Substitutions in a Minibinder Against a Bradyrhizobium Peptidase Inhibitor

The target was a peptidase inhibitor I78 family protein from Bradyrhizobium.

Target sequence: MLLVALLLAVPAQACDPDPCRRMIGKPFSAELAEEVRLIAGAKTVRPSGPGIPTSADVRGDRLNVLVDEKHIVVGFRCG

Starting binder sequence: PLYAFFEKDGHLYVARIDPDTGAILKSFDLDIVLGIENLAAKVTEIEVDQDEKKAYLRVGNKLFVINIDFSDPDDSAPDFTIVQ

A model of the two together, with the target as the first chain:
Amino acid sequence: MLLVALLLAVPAQACDPDPCRRMIGKPFSAELAEEVRLIAGAKTVRPSGPGIPTSADVRGDRLNVLVDEKHIVVGFRCG
Amino acid sequence: PLYAFFEKDGHLYVARIDPDTGAILKSFDLDIVLGIENLAAKVTEIEVDQDEKKAYLRVGNKLFVINIDFSDPDDSAPDFTIVQ
Repeated sequence: MLLVALLLAVPAQACDPDPCRRMIGKPFSAELAEEVRLIAGAKTVRPSGPGIPTSADVRGDRLNVLVDEKHIVVGFRCG
Repeated sequence: PLYAFFEKDGHLYVARIDPDTGAILKSFDLDIVLGIENLAAKVTEIEVDQDEKKAYLRVGNKLFVINIDFSDPDDSAPDFTIVQ
């Protein structure tokens, strides 16, 4: 029923990393972070990678921008 | 927890400080976390909301809202959003 689907579509800030993949290979920056946050629908964003302490906590509305040692974007993960 | 901002080697850091000893318990390079070069030279206002554990950094026409809850056992890089 379409009405049930609409009720389930209360706009939670669902985080979807898949549309962000076109940004892989770009250097991490504040501008990129905000752009990919909006693309993913995330509430907040942070970089993650070598030399950046990572944690076991999981926040479903947070976008992690995965970077390499040169701070080049290598992936995305919500959590 | 006590929070401090300091500059080191041209980068702006945020740190959680032991209020009894003054020791840095955890710190993060905000130039790296926010992806902004020469951040210390560009920030014009810093405010901290101790109750919400947020820092507000004004950089040009943008406001960075940074979650700075470092008292959690999972002291990970601060997440943030940009207003404007």

Every structure and outcome described here was predicted, and none was measured.

1. With Asp79 to Glu, the binder likely ranked below the starting design, which remained the template (the best design so far). Both side chains, on binder strand 7, hydrogen-bonded to target Thr44, lay against Thr44 and Arg62, and formed a salt bridge with Arg59. The contacts did not explain the loss, although the longer glutamate may have fitted less comfortably.

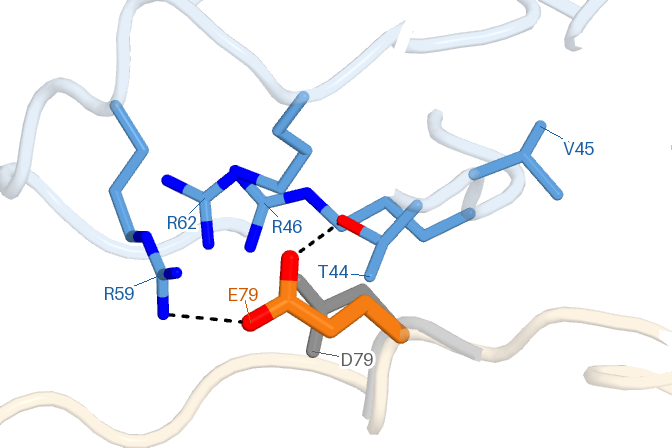
Asp79 to Glu near target Thr44, Arg59 and Arg62, with the old side chain gray, the new one orange and target residues blue. Each close-up shows one of several predicted models, with close polar atoms joined by dashes; the text goes by what most predictions agree on, which may be fewer bonds.

2. The Phe28 to Glu variant, modelled with the target, seemed a much weaker binder. The ring on binder strand 3 had rested against target Pro53, and no reliable complex emerged without it. A charged group probably suited this nonpolar surface poorly.

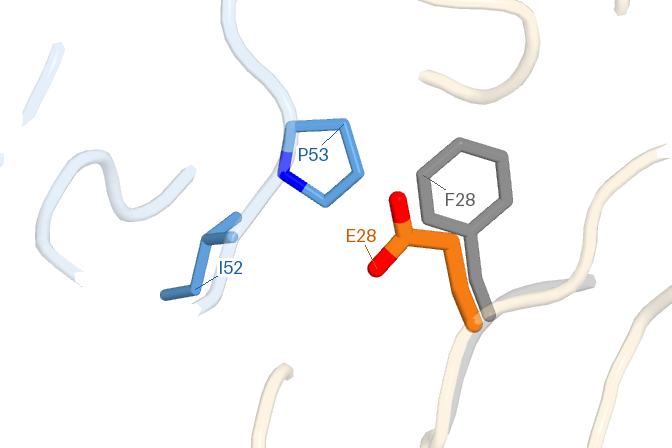
Phe28 to Glu, overlaid on the template's pose, near target Ile52 and Pro53.

3. Against the template, Ala77 to Ser was predicted to make a far better binder, and it was carried forward. This loop position lost its backbone hydrogen bond to target Pro53, and the serine only grazed Arg46, Pro47, Pro53 and Thr54. Binder Asp79 gained a salt bridge to target Arg62, while binder Asp74 and Ser76 lost contacts with target Ser55. The loop may have settled differently, but these changes did not clearly explain so large a gain.

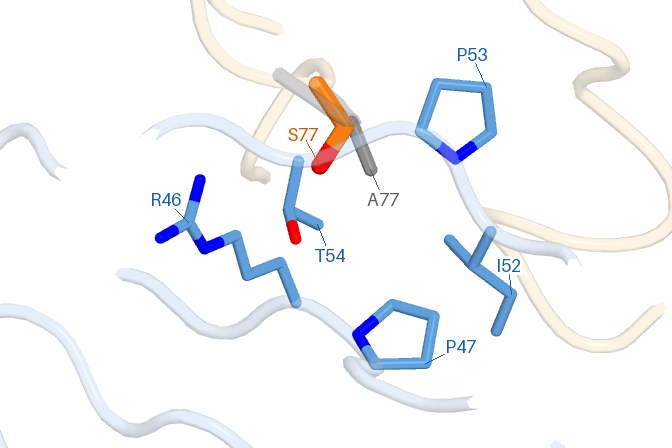
Ala77 to Ser near target Arg46, Pro53 and Thr54.

4. When Leu34 to Phe was applied, predicted binding fell sharply. The leucine, in binder helix 1, had shared a backbone hydrogen bond with target Ala30, and the variant could not be placed with confidence. The bulkier ring may have displaced that backbone.

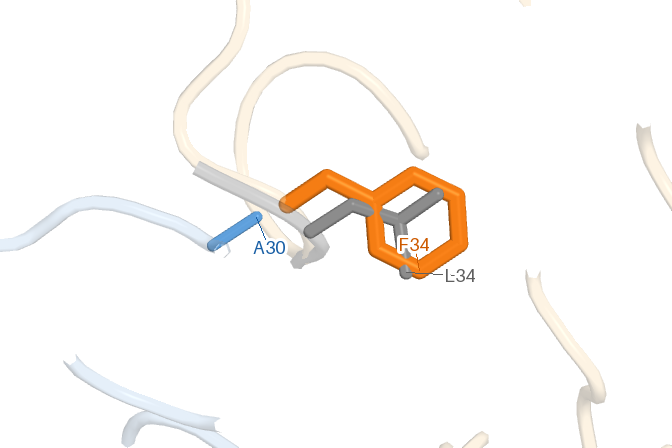
Leu34 to Phe near target Ala30.

5. Gly35 to Phe greatly weakened computed binding. The loop glycine's backbone bond to target Ala30 gave way to ring contacts with target Phe28 and His71. Binder Leu34 also lost its bond to Ala30, and the binder's own Phe28 and Ile32 lost packing. New contacts, including a salt bridge from binder Lys62 to target Glu31, did not compensate. Glycine probably allowed a close approach that the ring prevented.

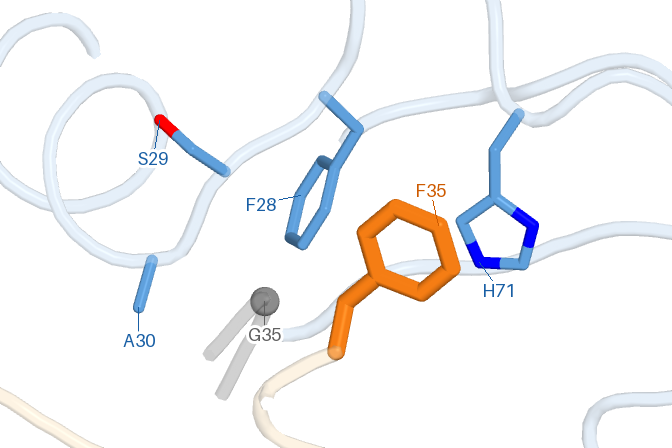
Gly35 to Phe near target Phe28, Ala30 and His71.

6. With Asn67 to Ala, the binder likely ranked far below the template. The asparagine, on strand 6, had only brushed target Thr44, yet the variant gave no dependable complex. So slight a contact could not explain this; the amide may have supported the binder's own structure.

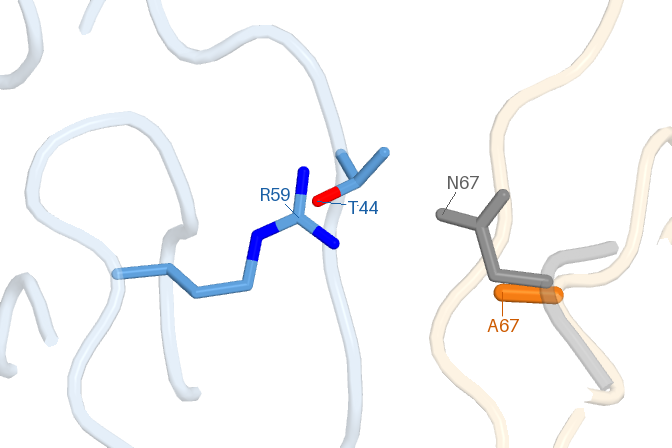
Asn67 to Ala near target Thr44 and Arg59.

7. The Thr81 to Phe variant, as modelled, seemed a stronger binder and became the template. This strand 7 position gave up a hydrogen bond to target Arg37 but still lay against it, and binder Ile82 gained a backbone hydrogen bond to target Glu34. Aromatic rings pair well with arginine's flat, charged group, which may have contributed.

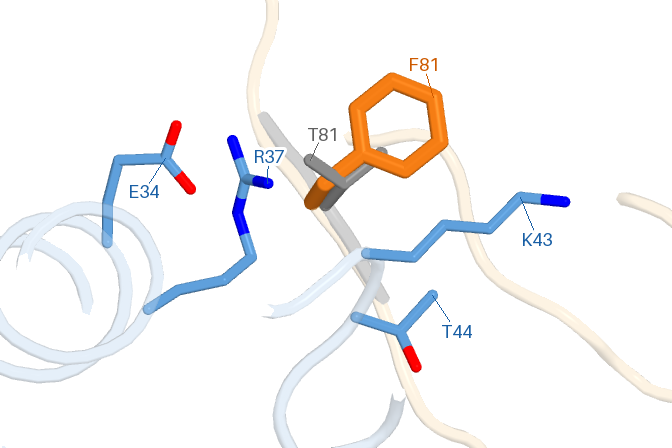
Thr81 to Phe near target Glu34 and Arg37.

8. Phe64 to Tyr was predicted to leave a far poorer binder than the template. Both rings, on strand 6, touched target Ala30, so the contacts offered no explanation. The added hydroxyl may have been crowded or buried without a partner.

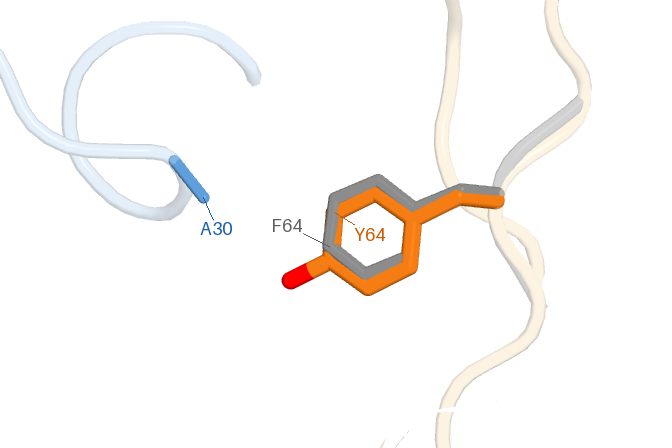
Phe64 to Tyr near target Ala30.

9. When Ser76 to Met was applied, predicted binding rose, and the substitution was kept. The loop serine had made only glancing contact with target Arg46, Ser55, Asp57 and Arg62, whereas methionine lay against Asp57 and Arg59. Its long, flexible side chain probably covered more surface, although binder Asp79 lost contact with target Arg46.

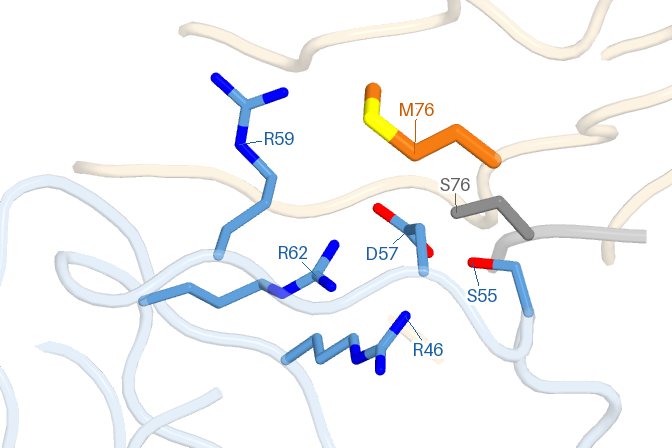
Ser76 to Met near target Ser55, Asp57 and Arg59.

10. Phe28 to Ile weakened modelled binding. Isoleucine still touched target Pro53, but binder Ser77, which in this template hydrogen-bonded to target Ser55, lost those bonds, and binder Met76 left target Asp57. Gains elsewhere, including a salt bridge from binder Asp69 to target Arg59, were not enough. Together with the glutamate result, this suggested that nonpolar character helped and a broad ring served best.

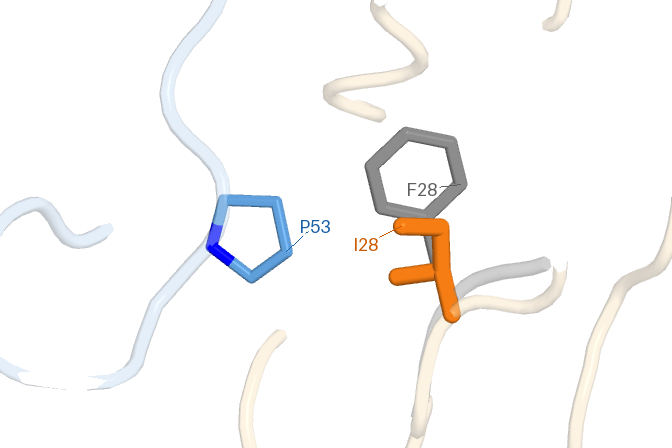
Phe28 to Ile near target Pro53.

11. With Phe64 to Tyr, now on the template containing Met76, the binder again likely ranked far lower. The ring still met target Ala30, while binder Ser77 lost a hydrogen bond to the backbone of target Ser55. The repeated result strengthened the inference that the hydroxyl was unwelcome.

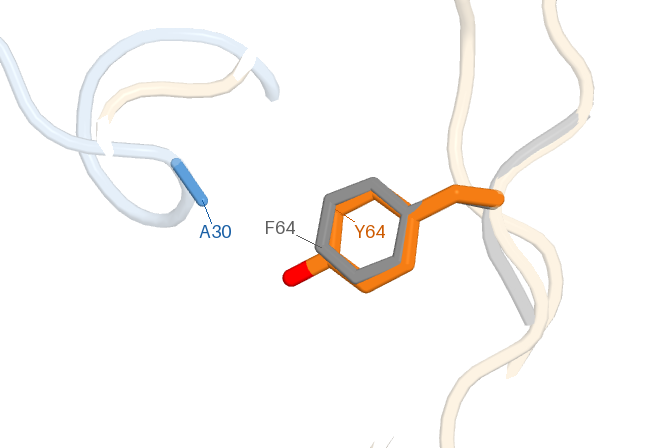
Phe64 to Tyr near target Ala30.

12. The Ile36 to Phe variant, in its modelled complex, seemed about as strong a binder as the template and was not kept. Either side chain at this loop position rested against target Ala30. Unlike positions 34 and 35, it apparently had room for a ring.

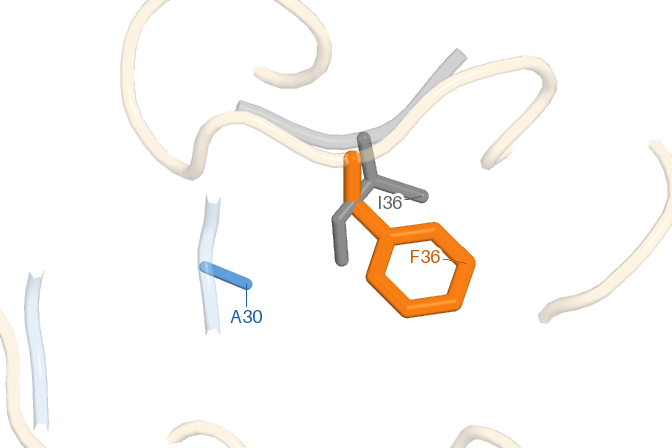
Ile36 to Phe near target Ala30.

13. Against the template, Pro78 to Leu was predicted to leave binding essentially unchanged, so proline stayed. Both loop residues only skimmed target Arg46. Binder Val33, Lys62 and Asp75 gained contacts with target Pro47, Glu31 and Ser55, respectively, while binder Met76 and Ser77 lost some of theirs. These shifts may have cancelled out.

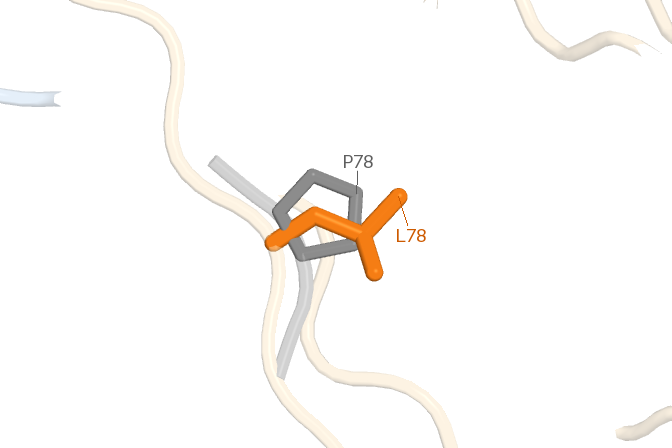
Pro78 to Leu, with no target residue near enough to be drawn.

14. When Asp79 to Gln was applied, predicted binding dropped steeply, and no trustworthy complex was found. In this template the aspartate hydrogen-bonded to target Thr44 and formed a salt bridge with Arg62. Glutamine added length, as glutamate had, and also removed the charge, which probably explained its greater cost.

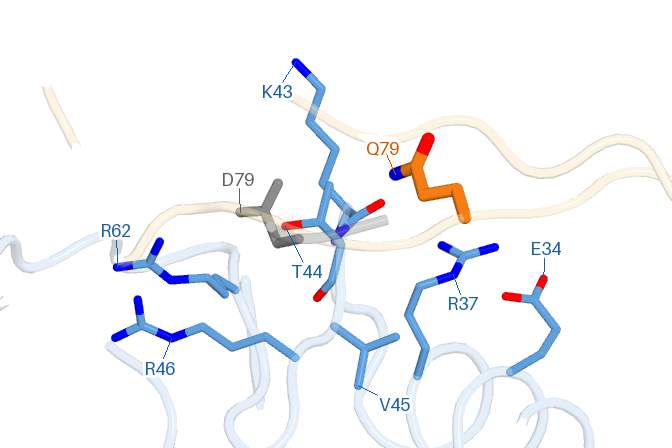
Asp79 to Gln, overlaid on the template's pose, near target Thr44, Arg46 and Arg62.

15. Asp79 to Gly severely weakened computed binding and left the binder's placement uncertain. Glycine had no side chain to engage target Thr44 or Arg62, and it may also have loosened the strand. The substitutions here together pointed to a preference for a short acidic side chain.

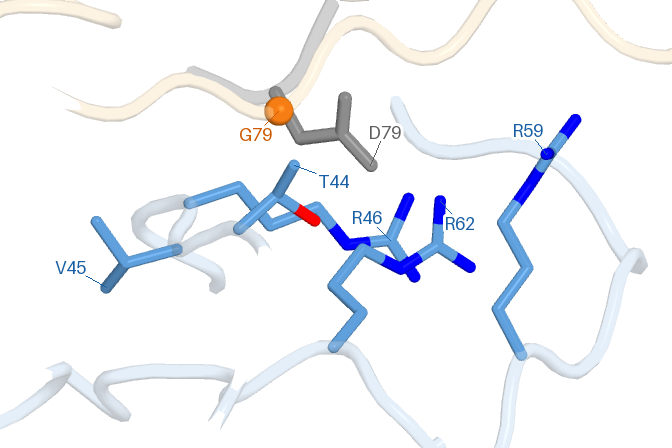
Asp79 to Gly near target Thr44, Arg59 and Arg62.

16. With Ile32 to Trp, the binder likely ranked alongside the template, which was retained. The helix 1 isoleucine had touched target Ile52 and His71; tryptophan reached Pro47, Val67 and His71 and hydrogen-bonded to His71. Binder Asp75 gained a salt bridge to target Arg46, but it and binder Asp72 approached the like-charged target Asp57. Binder Phe28, Met76 and Ser77 each lost a contact, so the costs may have offset the gains.

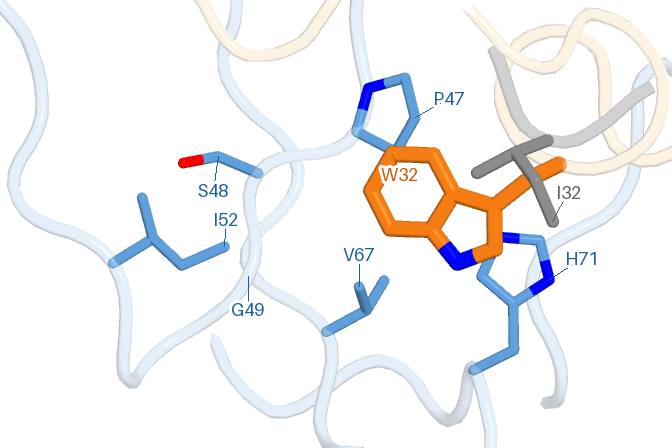
Ile32 to Trp near target Pro47, Ile52, Val67 and His71.

17. The Ser77 to Asn variant seemed a much weaker binder when modelled, with no convincing bound position. In this template the serine hydrogen-bonded to target Arg46 and Ser55 and lay against Thr54. Since alanine had also fared far worse than serine, the site probably favored a side chain both small and polar.

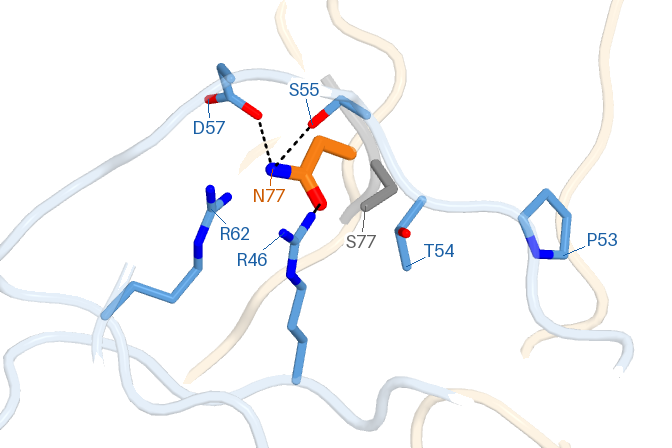
Ser77 to Asn near target Arg46, Thr54 and Ser55.

18. Val33 to Arg was predicted to make a far poorer binder than the template, and its complex could not be modelled reliably. The helix 1 valine had made only marginal contact with target Phe28 and Pro47. A long, charged side chain may have crowded this nonpolar spot or been repelled by target Arg46.

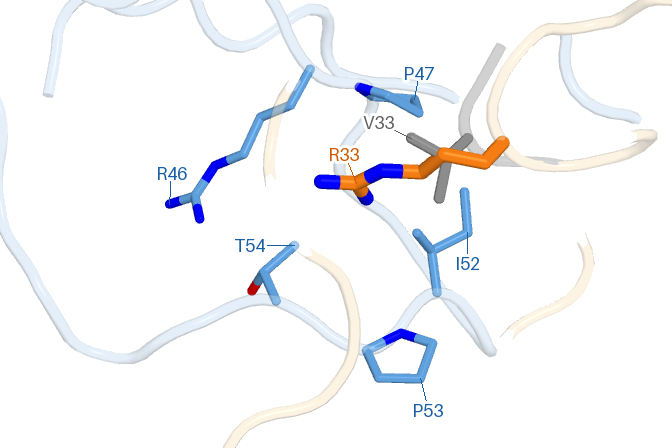
Val33 to Arg near target Arg46, Pro47 and Ile52.

The best design overall combined Ala77 to Ser, Thr81 to Phe and Ser76 to Met. It had a confidently modelled interface and was predicted to bind far better than the starting design.

Final binder sequence: PLYAFFEKDGHLYVARIDPDTGAILKSFDLDIVLGIENLAAKVTEIEVDQDEKKAYLRVGNKLFVINIDFSDPDDMSPDFFIVQ

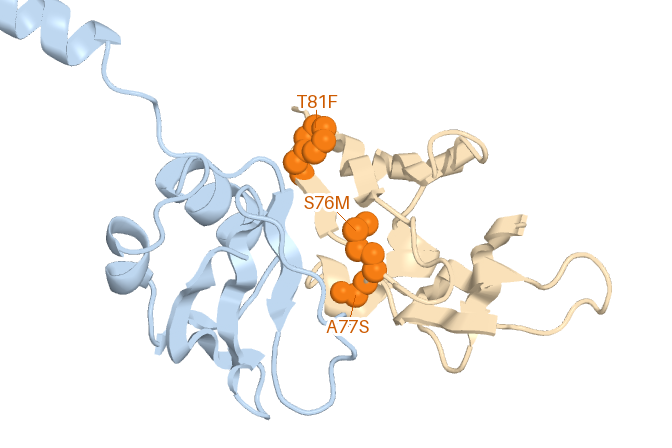
The final complex, with the target pale blue, the binder pale orange and the side chains that differ from the start as orange spheres.

Along the binder's last loop and strand, the predictions favored methionine at 76 against target Asp57 and Arg59, a small hydroxyl side chain at 77 for Arg46 and Ser55, aspartate at 79 for Thr44 and Arg62, and phenylalanine at 81 against Arg37. Two positions that were never varied also carried the interface: binder Phe80 paired its backbone with target Val45 and touched Ala33, and binder Ile82 met target Ala30 and Glu34.

Around target Ala30, the predictions favored binder Leu34 and Gly35 for their backbone hydrogen bonds, with phenylalanine at 64. They also favored the binder's Phe28 against target Pro53, and keeping binder Val33 and Asn67 despite their slight contacts. Binder positions 32, 36 and 78 accepted larger nonpolar residues without benefit. The changes to avoid, on these predictions, were rings at 34 or 35, a hydroxyl on the ring at 64, charge at 28 or 33, a larger side chain at 77, and added length or lost charge at 79.